The target is nicotinamide riboside kinase from Burkholderiales.

Target sequence: MTPSLPAGCVIALVGAESTGKTELARAIAQRLQDRGTPTTLVSEYLREWCEREGRTPRPDEQQAIADEQTRRIAAAAASGVVVADTTALMTAVYSEQLFADTSLHEAALAAQRRYAITLLTALDLPWVADDMRDGPHARQPTDTLVRAALTGARLSYAVVHGSGGERLANAWNAINSIAGNEGRARASGSRSGSESKPVSWSWPCEKCSDPECEHKLFSDLIARRD

Starting minibinder sequence: MSEEERERRIRRRYRRELREIKREVVKAENGGEEDVERAIREVRRLLERLERMYERYKENRRFRRIFLSFKYNMQLLLEYLESLRRR

Every structure and every effect on binding described here comes from computational prediction, not from measurement.

The first step changes the binder's Glu79 to Val. This helix 3 glutamate forms a salt bridge with the target's Arg147, hydrogen bonds to His161 and rests against Val199. Introducing Val sharply lowers predicted affinity. The variant has no reliable placement on the target, probably because a short hydrocarbon side chain can replace neither polar interaction. The starting design remains the incumbent, the design to beat.

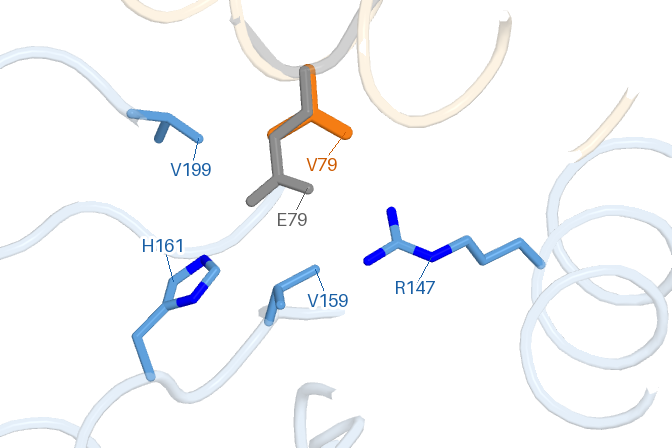
Glu79 to Val, laid onto the earlier pose near Arg147, His161 and Val199, with the old side chain gray, the new one orange and target residues blue. Only one of the repeated predictions is pictured each time, with dashes for its possible hydrogen bonds; the text goes by what most predictions agree on, which may be fewer bonds.

Next comes Val26 to Glu, at a helix 1 position with no lasting target contact. My read of the prediction is a probable gain in affinity. Glu makes no lasting contact either, so the interface does not explain the result, though a charged residue may suit an exposed site better. This variant becomes the incumbent.

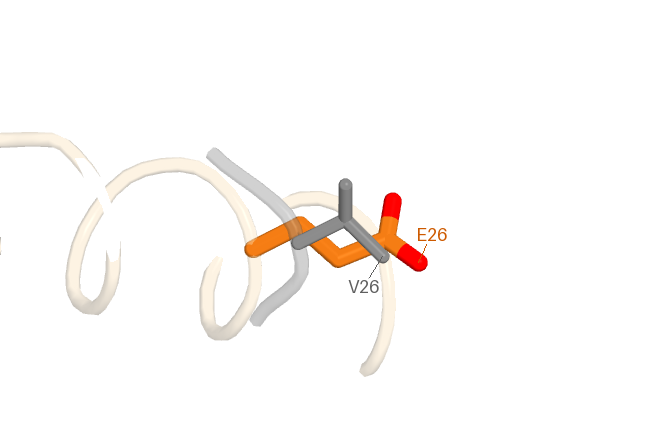
Val26 to Glu, with no target residue close enough to draw.

Two helix 3 mutations follow together, Arg65 to Leu and Lys71 to Met. Arg65 grazes the target's Glu212, and Lys71 lies against its Thr144. The pair appears beneficial to predicted binding and is carried forward. Leu65 meets the target's Met132, while Met71 stays on Thr144. Uncharged side chains may be easier to bury here, but neither mutation can be credited alone.

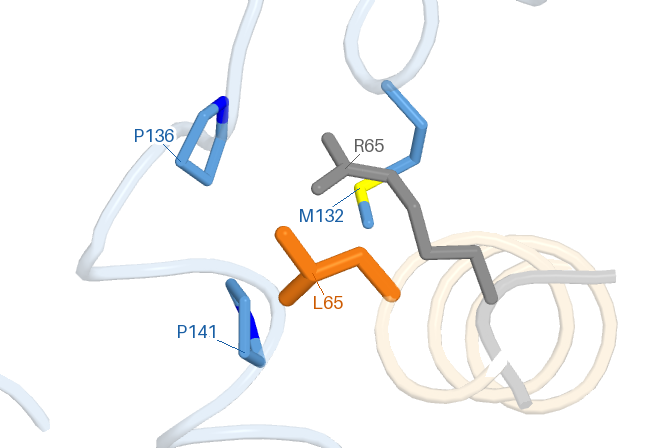
Arg65 to Leu, with the target's Met132, Pro136 and Pro141.

The next step changes Leu65 to Ala, trimming the side chain that touches the target's Met132. In this binder, Ala is a neutral change for predicted binding. The Met132 contact disappears and the pose shifts, bringing binder Ser83 against the target's Val199. Leucine's contact therefore seems dispensable, or easily compensated. The incumbent keeps Leu65.

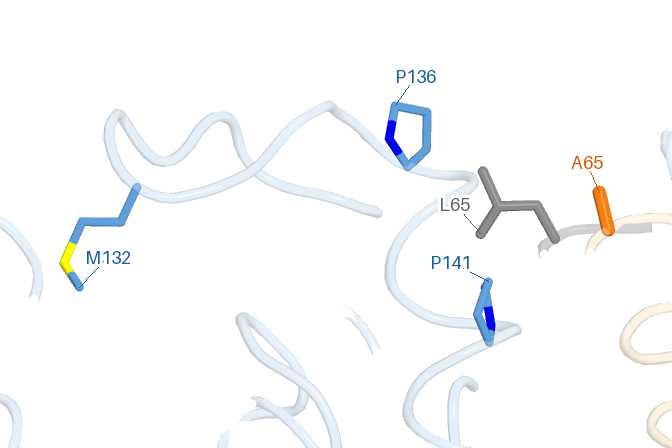
Leu65 to Ala, with the target's Met132, Pro136 and Pro141.

Now consider Gln75 to Tyr in helix 3. The glutamine hydrogen bonds to the backbone of the target's Thr144 and lies against Thr144 and Arg147. Predicted affinity rises greatly relative to the incumbent. Tyr gives up the hydrogen bond but extends along the same target helix to Ala148 and Thr151. As the pose adjusts, binder Tyr72 gains the target's Asp143, and binder Tyr54 stops resting on its Glu96. A broad, rigid ring probably covers this surface better than an amide, and Tyr75 is adopted.

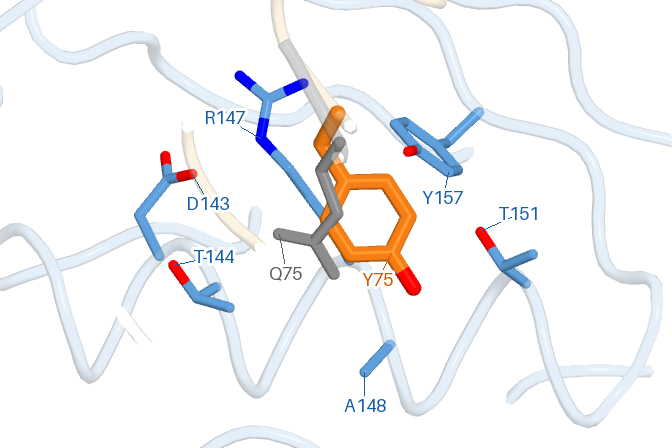
Gln75 to Tyr, with the target's Thr144, Arg147, Ala148 and Thr151.

Tyr75 to Glu then replaces the ring that spans the target's Thr144, Arg147, Ala148 and Thr151. When this is modeled, the complex is strongly destabilized. Glu finds no stable partner, even with Arg147 nearby, and the shifted binder loses the contacts of its Tyr54 with target Leu145 and its Glu79 with target Val159. The site seems to reward surface coverage over a complementary charge. Tyr75 stays.

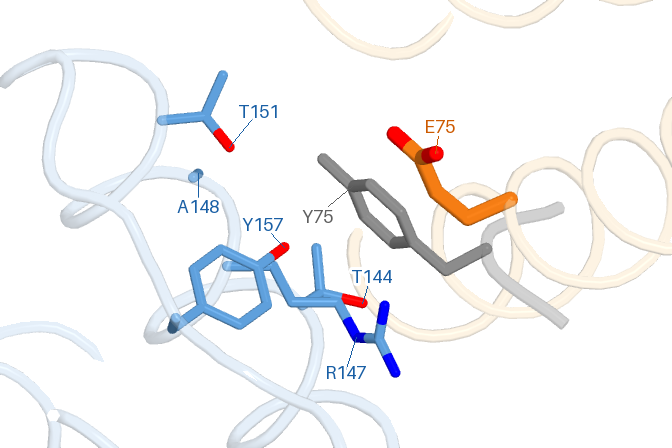
Tyr75 to Glu, with the target's Thr144, Arg147, Ala148 and Thr151.

The following step combines Glu7 to Asp, Val25 to Ala, Tyr72 to Arg and Leu76 to Glu. Glu7 has no regular partner. On the target, Val25 touches Trp203, Leu76 touches Pro126 and Trp201, and Tyr72 meets Leu123, Gln140 and Asp143 while hydrogen bonding to the Leu125 backbone. Introducing the set greatly lowers predicted affinity, and it is discarded. Asp7 remains free, Ala25 loses Trp203, and Glu76 keeps only Trp201. Arg72 retains Gln140 and forms a salt bridge with Asp143, but loses both leucines. Lost nonpolar contact may outweigh the new ion pair, although no single mutation can be blamed.

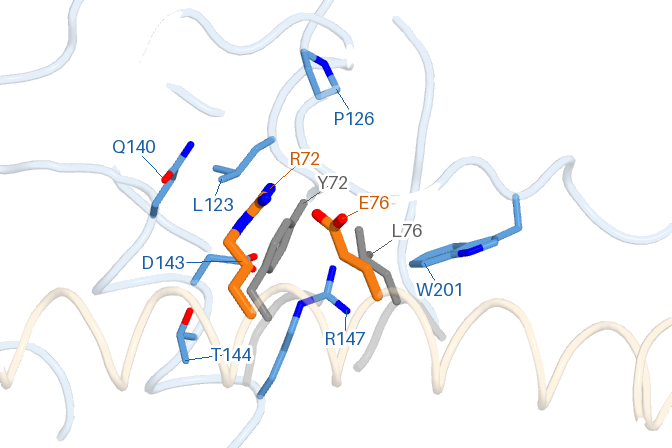
Tyr72 to Arg and Leu76 to Glu, with target residues including Leu123, Pro126, Asp143 and Trp201.

Leu76 to Ile alters only the helix 3 residue lying against the target's Pro126 and Trp201. Going by the model, there is probably no real difference. The pose shifts and Ile loses Pro126 but holds Trp201, suggesting that an aliphatic group of this size beside the tryptophan is enough. The incumbent retains Leu76.

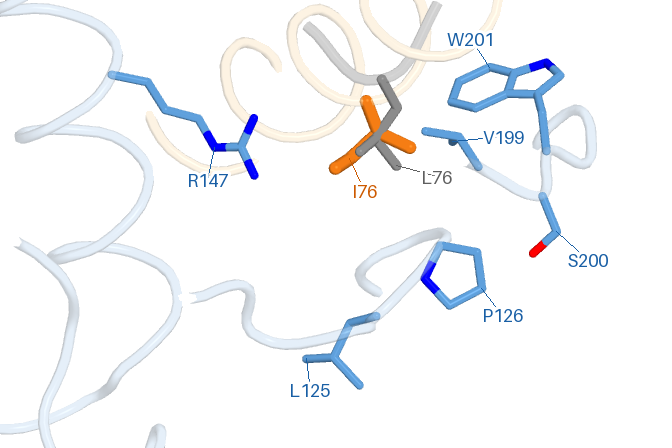
Leu76 to Ile, with the target's Pro126, Val199 and Trp201.

Further back on helix 3, the step is Leu68 to Met. The leucine nestles against the target's Pro141, Thr144 and Leu145. The mutation appears detrimental to predicted binding. Met keeps Pro141 and Leu145, but in the shifted pose both it and binder Tyr75 lose Thr144. Being hydrophobic is apparently insufficient here, and leucine's branched shape may fit better. Leu68 stays.

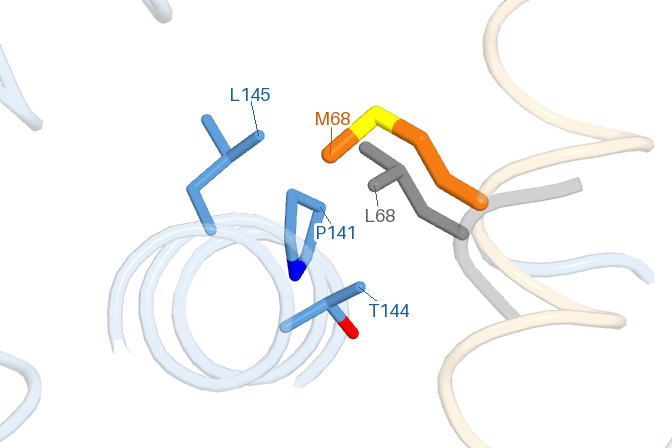
Leu68 to Met, with the target's Pro141, Thr144 and Leu145.

Glu17 to Ala, Ile21 to Val, Arg64 to Met and Ser83 to Asn arrive together. Glu17 and Arg64 have no persistent partners, Ile21 brushes the target's Trp203, and Ser83 rests on its Val199. In this binder, the combination is a predicted improvement, and the whole set joins the incumbent. The pose shifts, Ala17 stays clear of the target, and Val21, Met64 and Asn83 only skim its Trp203, Gln97 and Val199, respectively. Such faint contacts do not explain the gain or reveal which mutation supplies it.

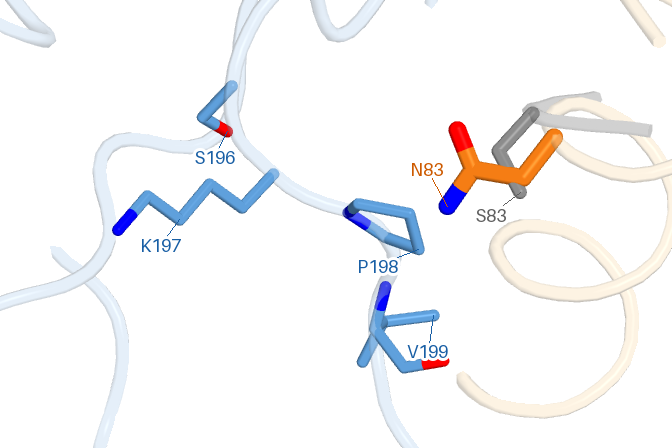
Ser83 to Asn, with the target's Ser196, Lys197, Pro198 and Val199.

Leu76 to Tyr revisits a side chain that now touches just the target's Trp201. Predicted affinity decreases relative to the incumbent. Tyr reaches Pro126 as well as Trp201, but the binder moves, and its Leu18 trades the target's Pro204 for Trp127. Since Ile was tolerated, the larger ring may be disturbing how the binder sits. Leu76 is kept.

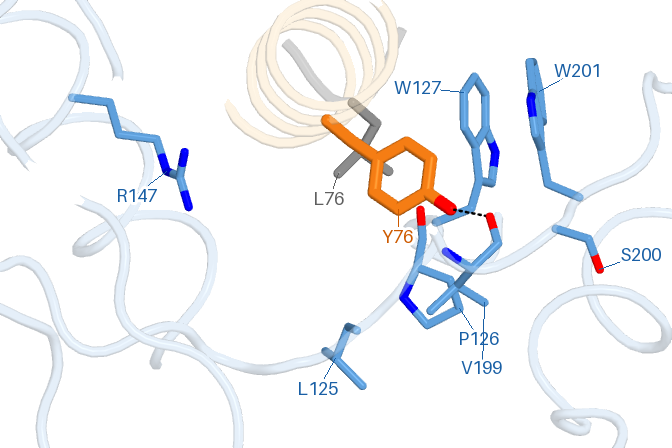
Leu76 to Tyr, with the target's Pro126, Trp127 and Trp201.

The next mutation is Tyr75 to Met, where the ring currently covers the target's Thr144, Arg147 and Ala148. The modeled complex is greatly destabilized. Met touches the same residues, although the pose shifts and binder Glu79 loses the target's Val159. The list of partners alone hardly explains so large a loss. A flexible chain presumably cannot reproduce the ring's flat face, and Tyr75 remains.

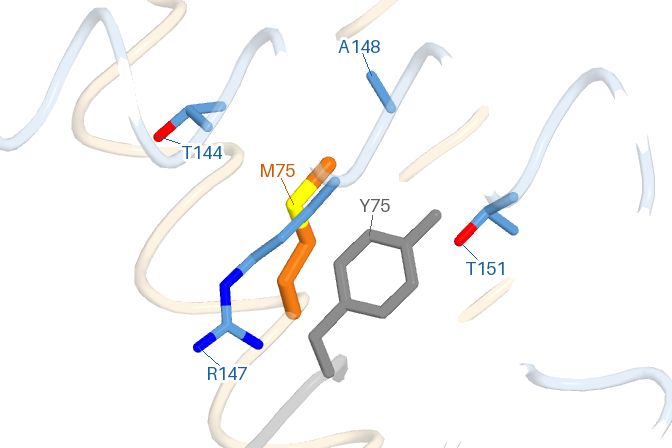
Tyr75 to Met, with the target's Thr144, Arg147, Ala148 and Thr151.

Glu59 to Asp is then paired with Leu68 to Glu. Glu59, in a binder loop, lightly touches the target's Ala100, while Leu68 sits against its Pro141, Thr144 and Leu145. Introducing both cuts predicted affinity severely, and neither is kept. The model cannot settle on a bound arrangement. Putting a charge on Leu68's largely nonpolar patch is the likelier cause, given that even Met fared worse there, but this step does not separate the mutations.

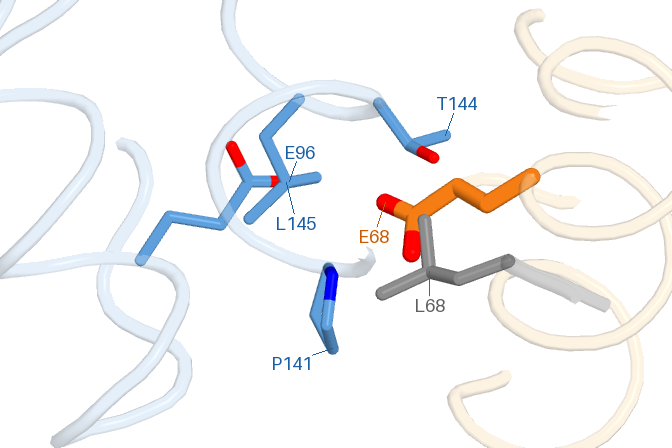
Leu68 to Glu, with the target's Glu96, Pro141, Thr144 and Leu145.

Tyr75 to Gln and Asn83 to Ser restore two starting residues. Tyr75 lies across the target's Thr144, Arg147 and Ala148, and Asn83 grazes its Val199. I read the prediction as a probable loss in affinity, so the incumbent stands. Gln recovers its hydrogen bond to the Thr144 backbone, and Ser settles against Val199. However, position 75 loses Ala148, and binder Tyr72 loses the target's Asp143. This fits the earlier preference for Tyr75, though Ser83 may contribute.

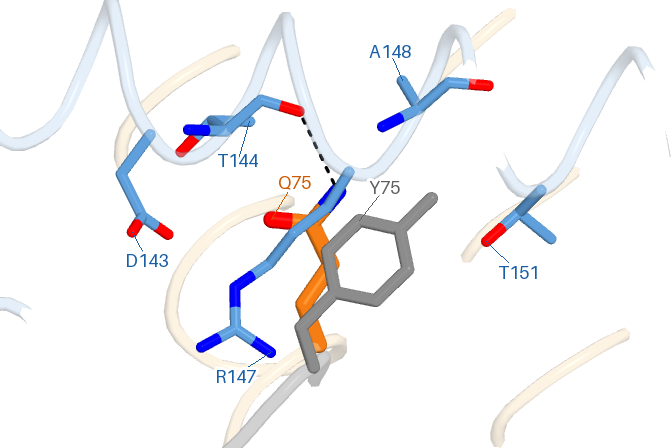
Tyr75 to Gln, with the target's Thr144, Arg147 and Ala148.

Another step changes Leu65 to Asp, at a position now resting on the target's Pro141. The mutation appears highly detrimental to predicted binding. The binder takes a different pose, with Asp65 only brushing the target's Met1, Asn173 and Asn176. Because Ala was tolerated earlier, losing leucine's bulk is an unlikely explanation. Asp may be costly to bury here, or may weaken the helix. Leu65 stays.

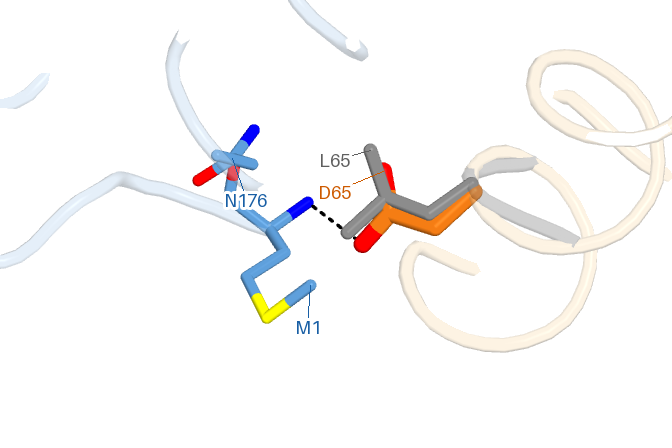
Leu65 to Asp, with the old binder laid onto the new pose beside the target's Met1 and Asn176.

Lys22 to Leu comes with Tyr72 to Asn. Lys22, on helix 1, lies against the target's Trp203 and forms a salt bridge with Glu206, while Tyr72 touches its Leu123, Gln140 and Asp143. Together, the mutations are neutral for predicted binding. Leu22 meets the target's Trp201 and Leu217 instead, and Asn72 keeps Gln140 while hydrogen bonding to Asp143 and Thr144. Helix 1 also finds different partners, so new contacts may offset the lost ones. The incumbent is unchanged.

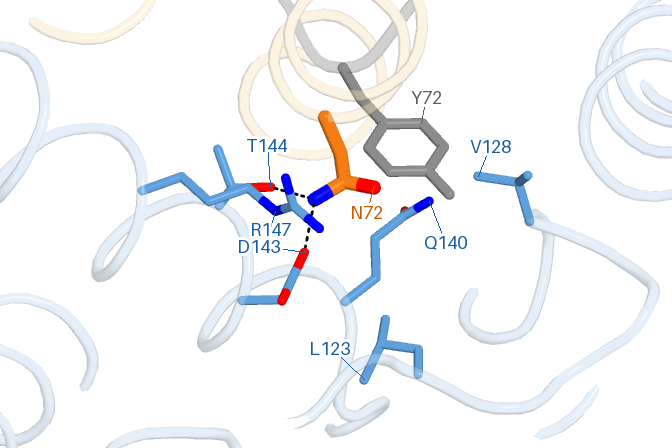
Tyr72 to Asn, with the target's Leu123, Gln140, Asp143 and Thr144.

Tyr80 to Leu replaces a helix 3 ring that leans on the target's Trp201. Predicted affinity roughly matches the incumbent's. Leu touches the target's Leu221 and Ile222 instead, while binder Leu18 moves from target Pro204 to Phe218. One hydrophobic arrangement seems able to stand in for another here. Tyr80 is retained.

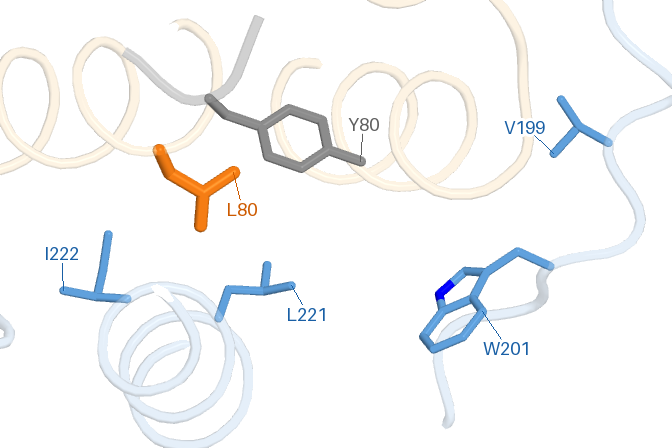
Tyr80 to Leu, with the target's Val199, Trp201, Leu221 and Ile222.

The next step makes Arg11 to Gln, Arg15 to Thr, Lys22 to Tyr and Met64 to Trp. Arg11 and Met64 skim the target's Ser209 and Gln97, respectively. Arg15 rests against its Glu206, and Lys22 pairs with that same glutamate while touching Trp203. When the set is modeled, the complex is severely destabilized and has no dependable pose. Removing positive charge near Glu206 or crowding the interface with rings could be responsible, but the effects cannot be separated. None of these mutations is kept.

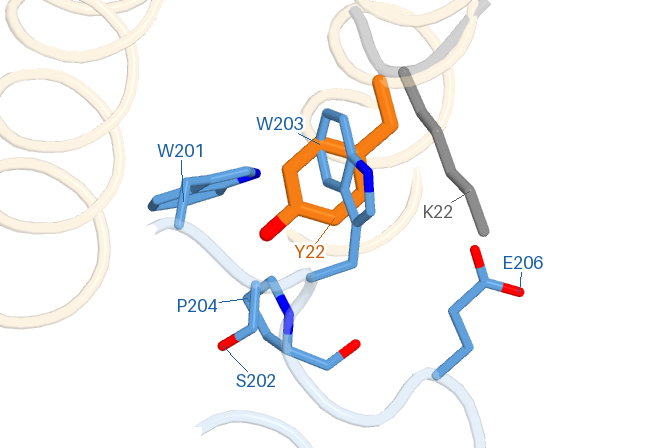
Lys22 to Tyr, laid onto the earlier pose near the target's Trp201, Trp203 and Glu206.

The best design overall is the remaining incumbent, which carries Glu17 to Ala, Ile21 to Val, Val26 to Glu, Arg64 to Met, Arg65 to Leu, Lys71 to Met, Gln75 to Tyr and Ser83 to Asn. It is predicted to bind far better than the start, with a confidently modeled interface.

Final sequence: MSEEERERRIRRRYRRALREVKREVEKAENGGEEDVERAIREVRRLLERLERMYERYKENRRFMLIFLSFMYNMYLLLEYLENLRRR

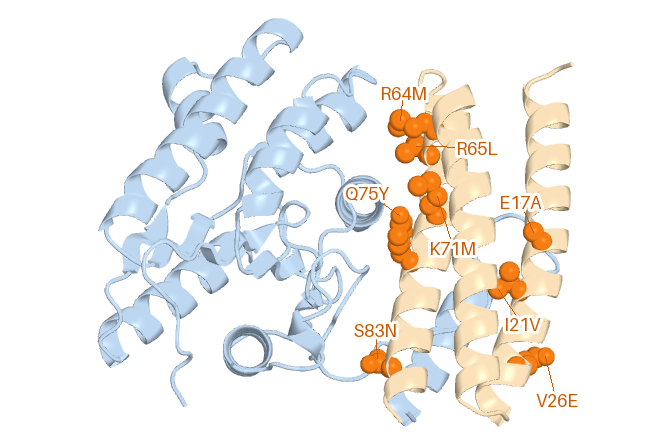
The final complex, with the target pale blue, the binder pale orange and side chains that differ from the start as orange spheres.

The predictions favor a binder whose helix 3 fits closely against the target's surface from Pro141 to Ala148. They prefer a branched Leu68 against the target's Pro141, Thr144 and Leu145, and an aromatic Tyr75 across its Thr144, Arg147 and Ala148. They also favor Glu79, which can pair with the target's Arg147 and hydrogen bond to its His161. Beside the target's Trp201, binder position 76 suits a medium aliphatic residue, Leu or Ile.

Elsewhere the models allow more freedom. Binder position 65 accepts Leu or Ala, and position 80 accepts Tyr or Leu. Helix 1 offers nonpolar contact to the target's Trp203 and positive charge to its Glu206, although Lys22 and Tyr72 can be replaced together by Leu and Asn with little predicted change.

The predictions argue against acidic residues at binder positions 65 and 75, and probably at 68. They also disfavor Met in place of Leu68 or Tyr75, a bulky Tyr at 76, and Val in place of Glu79. At these central positions, matching the shape and polarity of the target's surface appears to matter more than simply adding hydrophobic bulk.